# Substitutions in an antibody Fv directed at a sensory rhodopsin transducer

The target was a sensory rhodopsin transducer from Hymenobacteraceae, possibly a single domain: MKSKTYGKKSWAFAGGCIPVDSTGKEPDYVSQEVLSILNTTPEEALVQLTFFYTDKEPVGGYEIKVAPQRIRMFSINDLIDPQAVPLGVPYGGVLESNVPVVVQLTRQHTGQSALALMGITVYQADGNS

The starting Fv, numbered sequentially along each chain (H: heavy, L: light, target residues unprefixed), was: VH: QVQLVQSGSEVKKPGASVKVSCKASGYTFTKDIMSWVRQAPGQGLEWMGWIQESQELTKYGNNLQGRVTVTTDTSTATAYMEVRSLTSDDTAVYYCARFELRGGSLYHEVWGQGTLVTVSS VL: DVVMTQSPLSLPVTLGQPASISCRSSQSLESLNGYNQLNWFQQRPGQSPRRLIYKASVRESGVPDRFSGSGSGTTFTLKISRVEAEDVGIYYCMQFYYSPITFGQGTKVEIK

Modelled complex:
């Protein structure tokens, strides 16, 4: 009996933007964007990120590892190599993985009292693969 | 009250290794960057490497030729930096420094007091 | 790696006179949100470095207003309007906009 496969190897998201203002105490109450990557497979996921901007060449070379049968969540704010993602700048991203993964982007905005958290589920079907 | 307290000065012979500790108080450093910077007598600051435990990421200076290892022990809030195969050129004051970046801006920084390592035969 | 080049490397000054230190980066430090990601550090004799200026021109809390930073892109300047005896030390420009961290060579300020 074969295991069910969840997710895709290629994902894209649009509408990224790290909010500039934060009103909460670090680390739990700062404005941030969190990328969540679920690896349900028995192999380590080797994930490559590339960020796209409105008027700058894309920046790639971000490598993320997710252990077999685990989820990894991290703040886009914490990426520093090769360079950080600037606050308040619109961006999109492309995610490529060696194994199928499930991806979600979540925005936390603490700069306004009416906003707390917004989750975004991103889906990309591999039509030709 | 963020403080970084480093281990005491050391005298080593060429070919030995040294491991400097840096104990943090007031914060965990699972989300912060702990960096190591050294300064030879009469010379400028030389970045050695950093560790960002929350991203499972380390990076080292190109001039160190794989002789440096940085690690952390979150249970004791202590960072470590080890230099192997010491030569007299490694005589320096070694600093740990906690850096906090926000969107590419260095938001906060704290330095340890420095640890003198002397390499002589 | 981004190369940071300071001039002069040695700067003898007379008390009460102005001082100016230049820093040039091999790549632009201007981010997409318009900030110039250049830091200035001071290291007094026998002490750890401390930050004076960030984002090229913003003074750190507790830093006297005789210190000012300016510049954009690849060229930056630290000025001390009137040098005091406590300003003796080595001054570094530094960037962490690109990985890895890089420092200028340092400028030693002395009272002549």

All structures and binding outcomes described here were predicted by computer, and none was measured.

## CDR-H2, CDR-H3 and CDR-L3

The first candidate changed H:Gly103 to Phe and L:Phe96 to Thr. The glycine had grazed the target loop from Ala84 to Leu87, and the phenylalanine had grazed Ile80. The pair was predicted to diminish binding. H:Phe103 lay against the loop, while L:Thr96 made no lasting contact. Lost glycine flexibility or reduced hydrophobic cover near Ile80 may have outweighed the added packing.

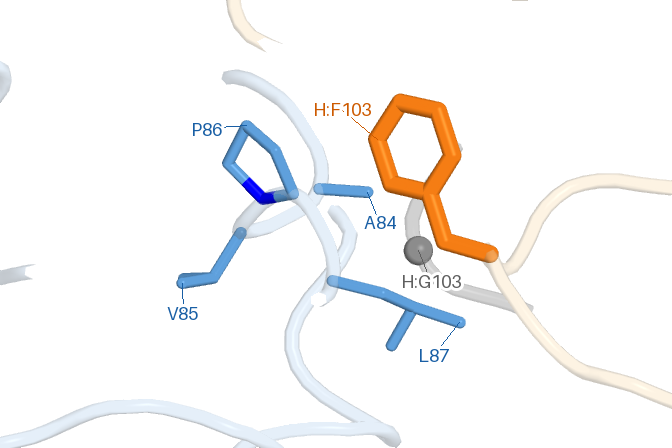
H:Gly103 to Phe beside Ala84, Val85, Pro86 and Leu87, with the old side chain gray, the new one orange and target residues blue. Here and below, any dashes link polar atoms that lie close in one sampled model; only those that persist from model to model count as bonds in the text.

The next candidate combined H:Ser54 to Asp, at a site lightly touching Arg72 and Asp78, with L:Tyr97 to His, at one brushing Lys56, Gln83 and Ala84. Predicted binding diminished sharply, and no reliable complex emerged. Repulsion between the new aspartate and Asp78 was plausible, but the histidine could equally have been responsible.

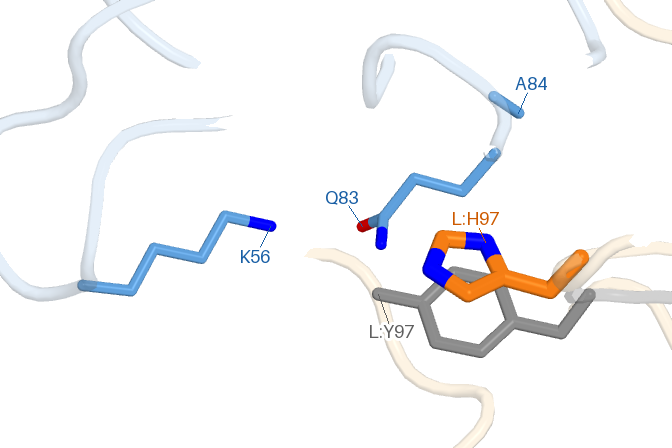
L:Tyr97 to His near Lys56, Gln83 and Ala84.

H:Arg102 to Val was then paired with L:Ser99 to His. The arginine had hydrogen-bonded to the Val20 backbone, while the serine had packed against and hydrogen-bonded to Asp81 and Pro82. Together they were predicted to diminish binding greatly, leaving the Fv without a dependable placement. Valine cannot replace arginine's side-chain hydrogen bonds, and histidine may have fitted the serine's site poorly.

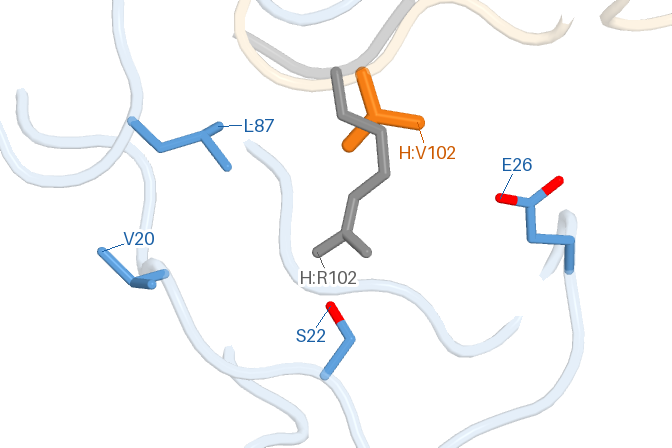
H:Arg102 to Val, overlaid on the earlier pose, with Val20, Ser22, Glu26 and Leu87.

H:Gln55 to Asp altered a residue that rested on Phe74 and hydrogen-bonded to Arg72 through its own backbone. This alone was predicted to diminish binding severely, and the binding mode became uncertain. A short, charged side chain probably suited neither the aromatic ring nor nearby Asp78. The starting design remained the current lead.

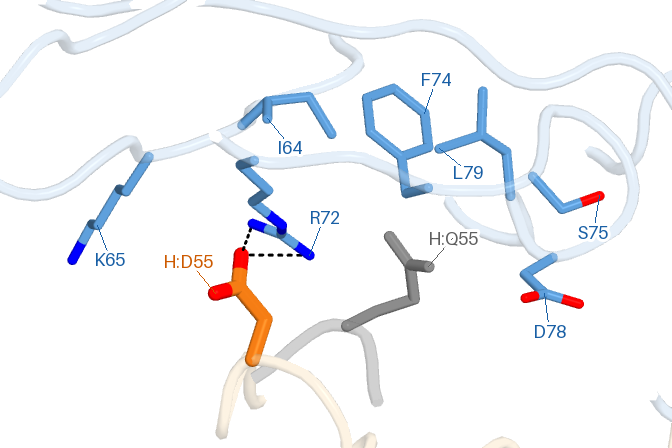
H:Gln55 to Asp among Arg72, Phe74, Ser75 and Asp78.

## The loops facing Asp78 to Val89

In CDR-L1, L:Ser31 to Gln lengthened a residue with no persistent target contact. The substitution was predicted to boost binding, and this candidate became the current lead. Glutamine packed against Pro86, apparently spanning a gap that serine could not. Elsewhere, L:Tyr97 gained a hydrogen bond to Lys56, and H:Gly103 a backbone hydrogen bond with Asn77.

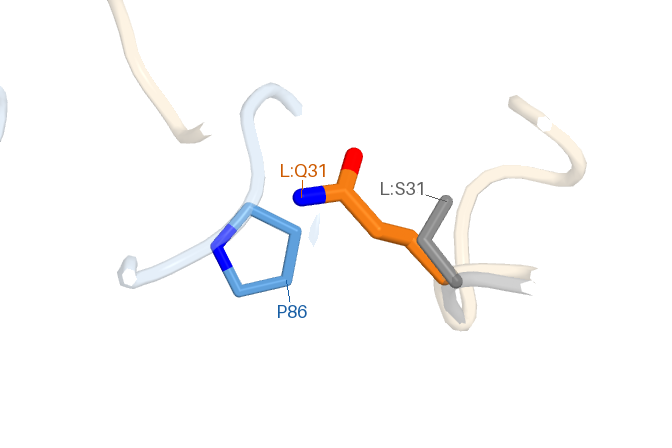
L:Ser31 to Gln beside Pro86.

The following candidate changed H:Phe99, which had no regular target contact, to Tyr, and L:Gln31, resting on Pro86, to His. A large loss of binding was predicted, with no trustworthy pose. The added hydroxyl might have disturbed the base of CDR-H3, or the rigid imidazole might have fitted Pro86 poorly.

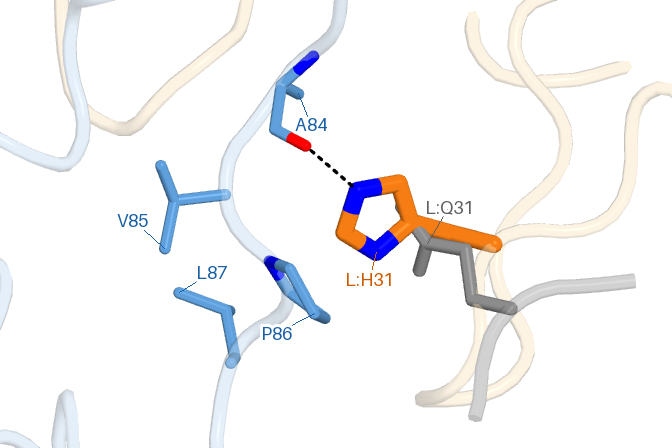
L:Gln31 to His near Ala84, Val85, Pro86 and Leu87.

L:Tyr98 to Val removed a ring that leaned on Gln83. The smaller residue was predicted to boost binding and was carried into the current lead. Valine only skimmed Pro82 and Gln83, so its own contacts did not explain the gain. The Fv may have settled differently, since H:Glu56 formed a salt bridge with Arg72 and H:Leu101 regained packing on Ile80 that had lapsed in the previous lead.

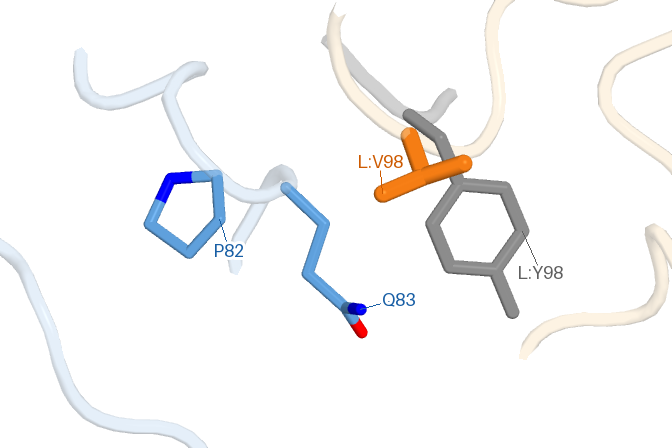
L:Tyr98 to Val beside Pro82 and Gln83.

L:Asn33 to Phe and L:Tyr97 to Ser replaced residues that hydrogen-bonded to the Leu87 backbone and to Lys56, respectively. The combination was predicted to diminish binding steeply, and no convincing complex was obtained. Both bonds were probably lost, as phenylalanine has no polar side-chain group and serine has little reach.

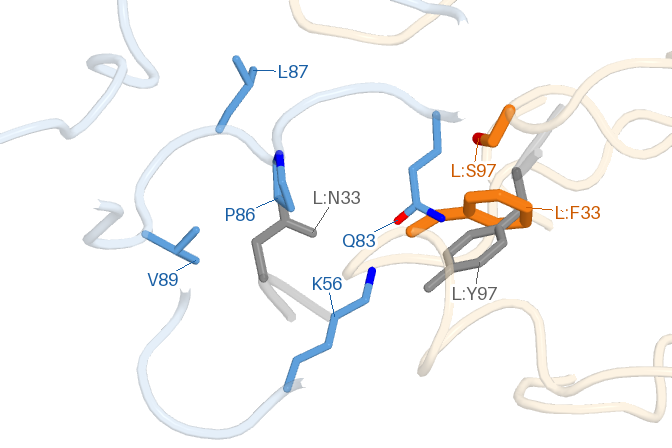
L:Asn33 to Phe and L:Tyr97 to Ser, overlaid on the earlier pose, with Lys56, Gln83, Pro86, Leu87 and Val89.

Another candidate changed H:Leu101, packed against Asp78 and Ile80, to Phe, and L:Val98, in slight contact with Pro82 and Gln83, to Pro. The prediction was for diminished binding. Although phenylalanine additionally reached Ala84, proline remained peripheral and its neighbor L:Ser99 stopped packing on Pro82. Proline may have distorted CDR-L3, though its effect was not isolated.

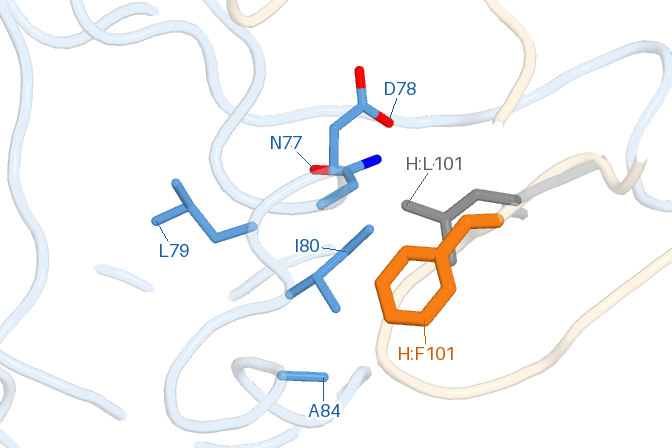
H:Leu101 to Phe among Asn77, Asp78, Leu79, Ile80 and Ala84.

## Around Glu26, Asp78 and Pro86

H:Gln55 to Met revisited the position contacting Arg72 and Phe74, and came with H:Glu100 to Tyr, where the glutamate lay close to the like-charged Glu26. This candidate was predicted to boost binding and became the current lead. Methionine preserved both contacts and extended to Asp78, while tyrosine packed on Glu26 and Pro27. Better nonpolar packing and relief of repulsion were both plausible, and neither substitution could be credited alone.

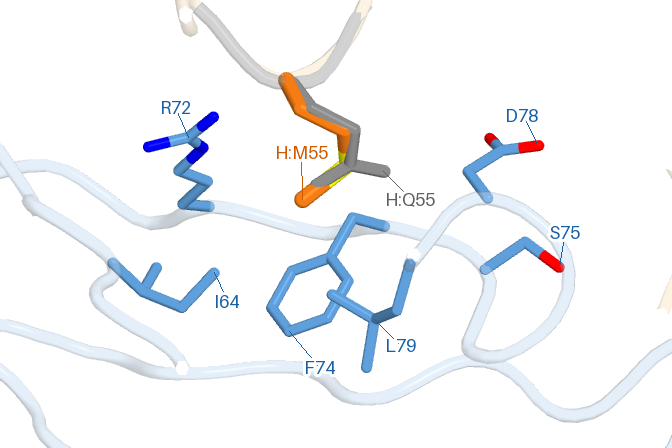
H:Gln55 to Met among Ile64, Arg72, Phe74 and Asp78.

L:Gln31 to Tyr put an aromatic ring where glutamine met Pro86. Binding was predicted to diminish. Tyrosine still packed on the proline, but L:Asn33 lost its hydrogen bond to Leu87 and L:Leu32 its contact with Asp55. The ring's bulk probably displaced CDR-L1, consistent with the earlier histidine candidate.

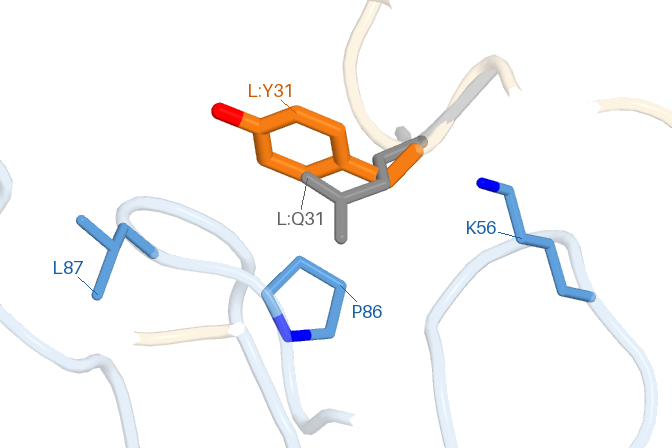
L:Gln31 to Tyr near Lys56, Pro86 and Leu87.

In CDR-H1, H:Lys31 to Met replaced a residue that by now packed on Pro27 and Asp78 and formed a salt bridge with the latter. Predicted binding was essentially unchanged, and the current lead was kept. Methionine held no stable contact, and H:Asp32 came near the like-charged Asp78. The salt bridge evidently contributed little, perhaps because water competed for it.

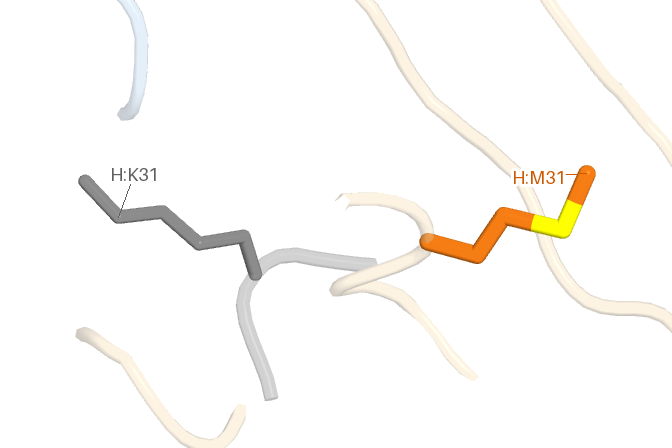
H:Lys31 to Met, with the old binder overlaid on the new pose and no target residue close enough to draw.

H:Tyr100 to Asn, at the contact with Glu26 and Pro27, was combined with L:Ser99 to Tyr, at the contact with Asp81 and Pro82. These substitutions were predicted to diminish binding. Asparagine scarcely reached Glu26, while the new tyrosine kept serine's packing and backbone bond to Pro82 but lost the hydrogen bond to Asp81. Either loss could have accounted for the result.

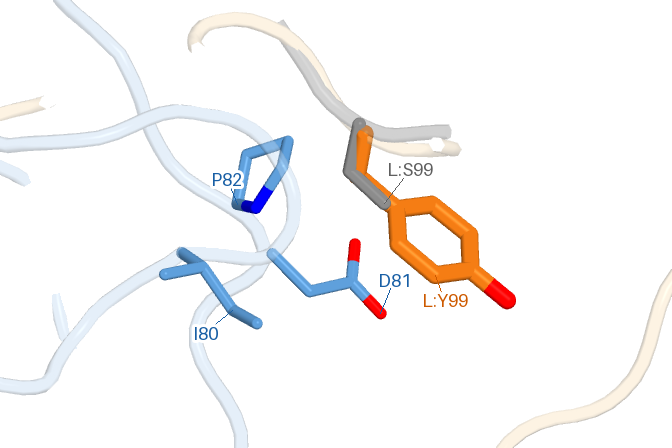
L:Ser99 to Tyr beside Ile80, Asp81 and Pro82.

A further candidate changed H:Gln52 to Ile and H:Arg102 to Glu. The glutamine had bonded to the Asp78 backbone and packed on Ile80; the arginine had bonded to the backbones of Pro19, Val20 and Ser31 and packed on Asn77 and Leu87. Diminished binding was predicted. Isoleucine made only glancing contact, and glutamate kept the packing but hydrogen-bonded only to Asn77. Neither side chain can donate hydrogen bonds to backbone carbonyls, a likely source of the loss.

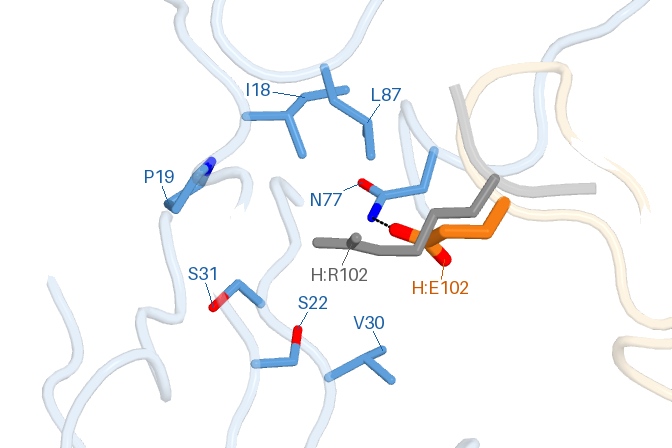
H:Arg102 to Glu among Pro19, Val30, Ser31, Asn77 and Leu87.

## The interface as a whole

The best design carried L:Ser31 to Gln, L:Tyr98 to Val, H:Gln55 to Met and H:Glu100 to Tyr. It was predicted to bind far better than the starting Fv, with moderate confidence in the modelled interface.

Its sequence was: VH: QVQLVQSGSEVKKPGASVKVSCKASGYTFTKDIMSWVRQAPGQGLEWMGWIQESMELTKYGNNLQGRVTVTTDTSTATAYMEVRSLTSDDTAVYYCARFYLRGGSLYHEVWGQGTLVTVSS VL: DVVMTQSPLSLPVTLGQPASISCRSSQSLEQLNGYNQLNWFQQRPGQSPRRLIYKASVRESGVPDRFSGSGSGTTFTLKISRVEAEDVGIYYCMQFYVSPITFGQGTKVEIK

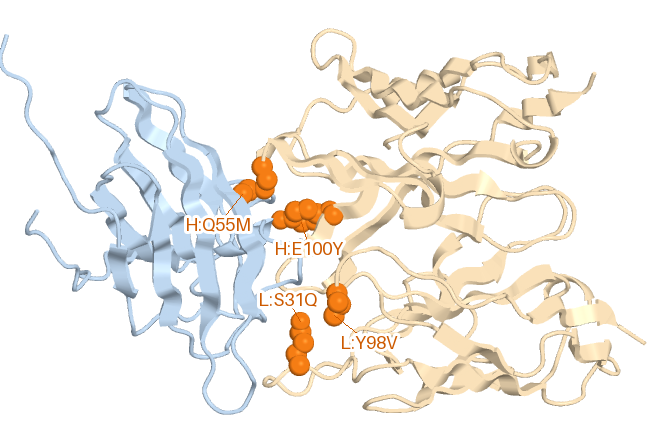
The final complex, with the target pale blue, the binder pale orange and side chains differing from the start shown as orange spheres.

The modelled interface centered on Asp78 to Leu87. H:Ile33, H:Trp50, H:Leu101 and L:Phe96 gave Ile80 hydrophobic cover, while H:Lys59 and L:Ser99 met Asp81 with a positive charge and a small hydroxyl. The predictions favored keeping the hydrogen-bond donors H:Gln52, H:Arg102 and L:Asn33 opposite the target backbone, and L:Tyr97 near Lys56, although these were only altered in paired substitutions.

At the margins, the predictions favored flexible glutamine against Pro86, compact valine beside Gln83 and, jointly, methionine on Phe74 with tyrosine over Glu26 and Pro27. The salt bridge from H:Lys31 appeared dispensable. They disfavored a ring at L:31, aspartate at H:55 and, less certainly, other acidic side chains near Glu26 or Asp78 and added bulk at the expense of an existing hydrogen bond.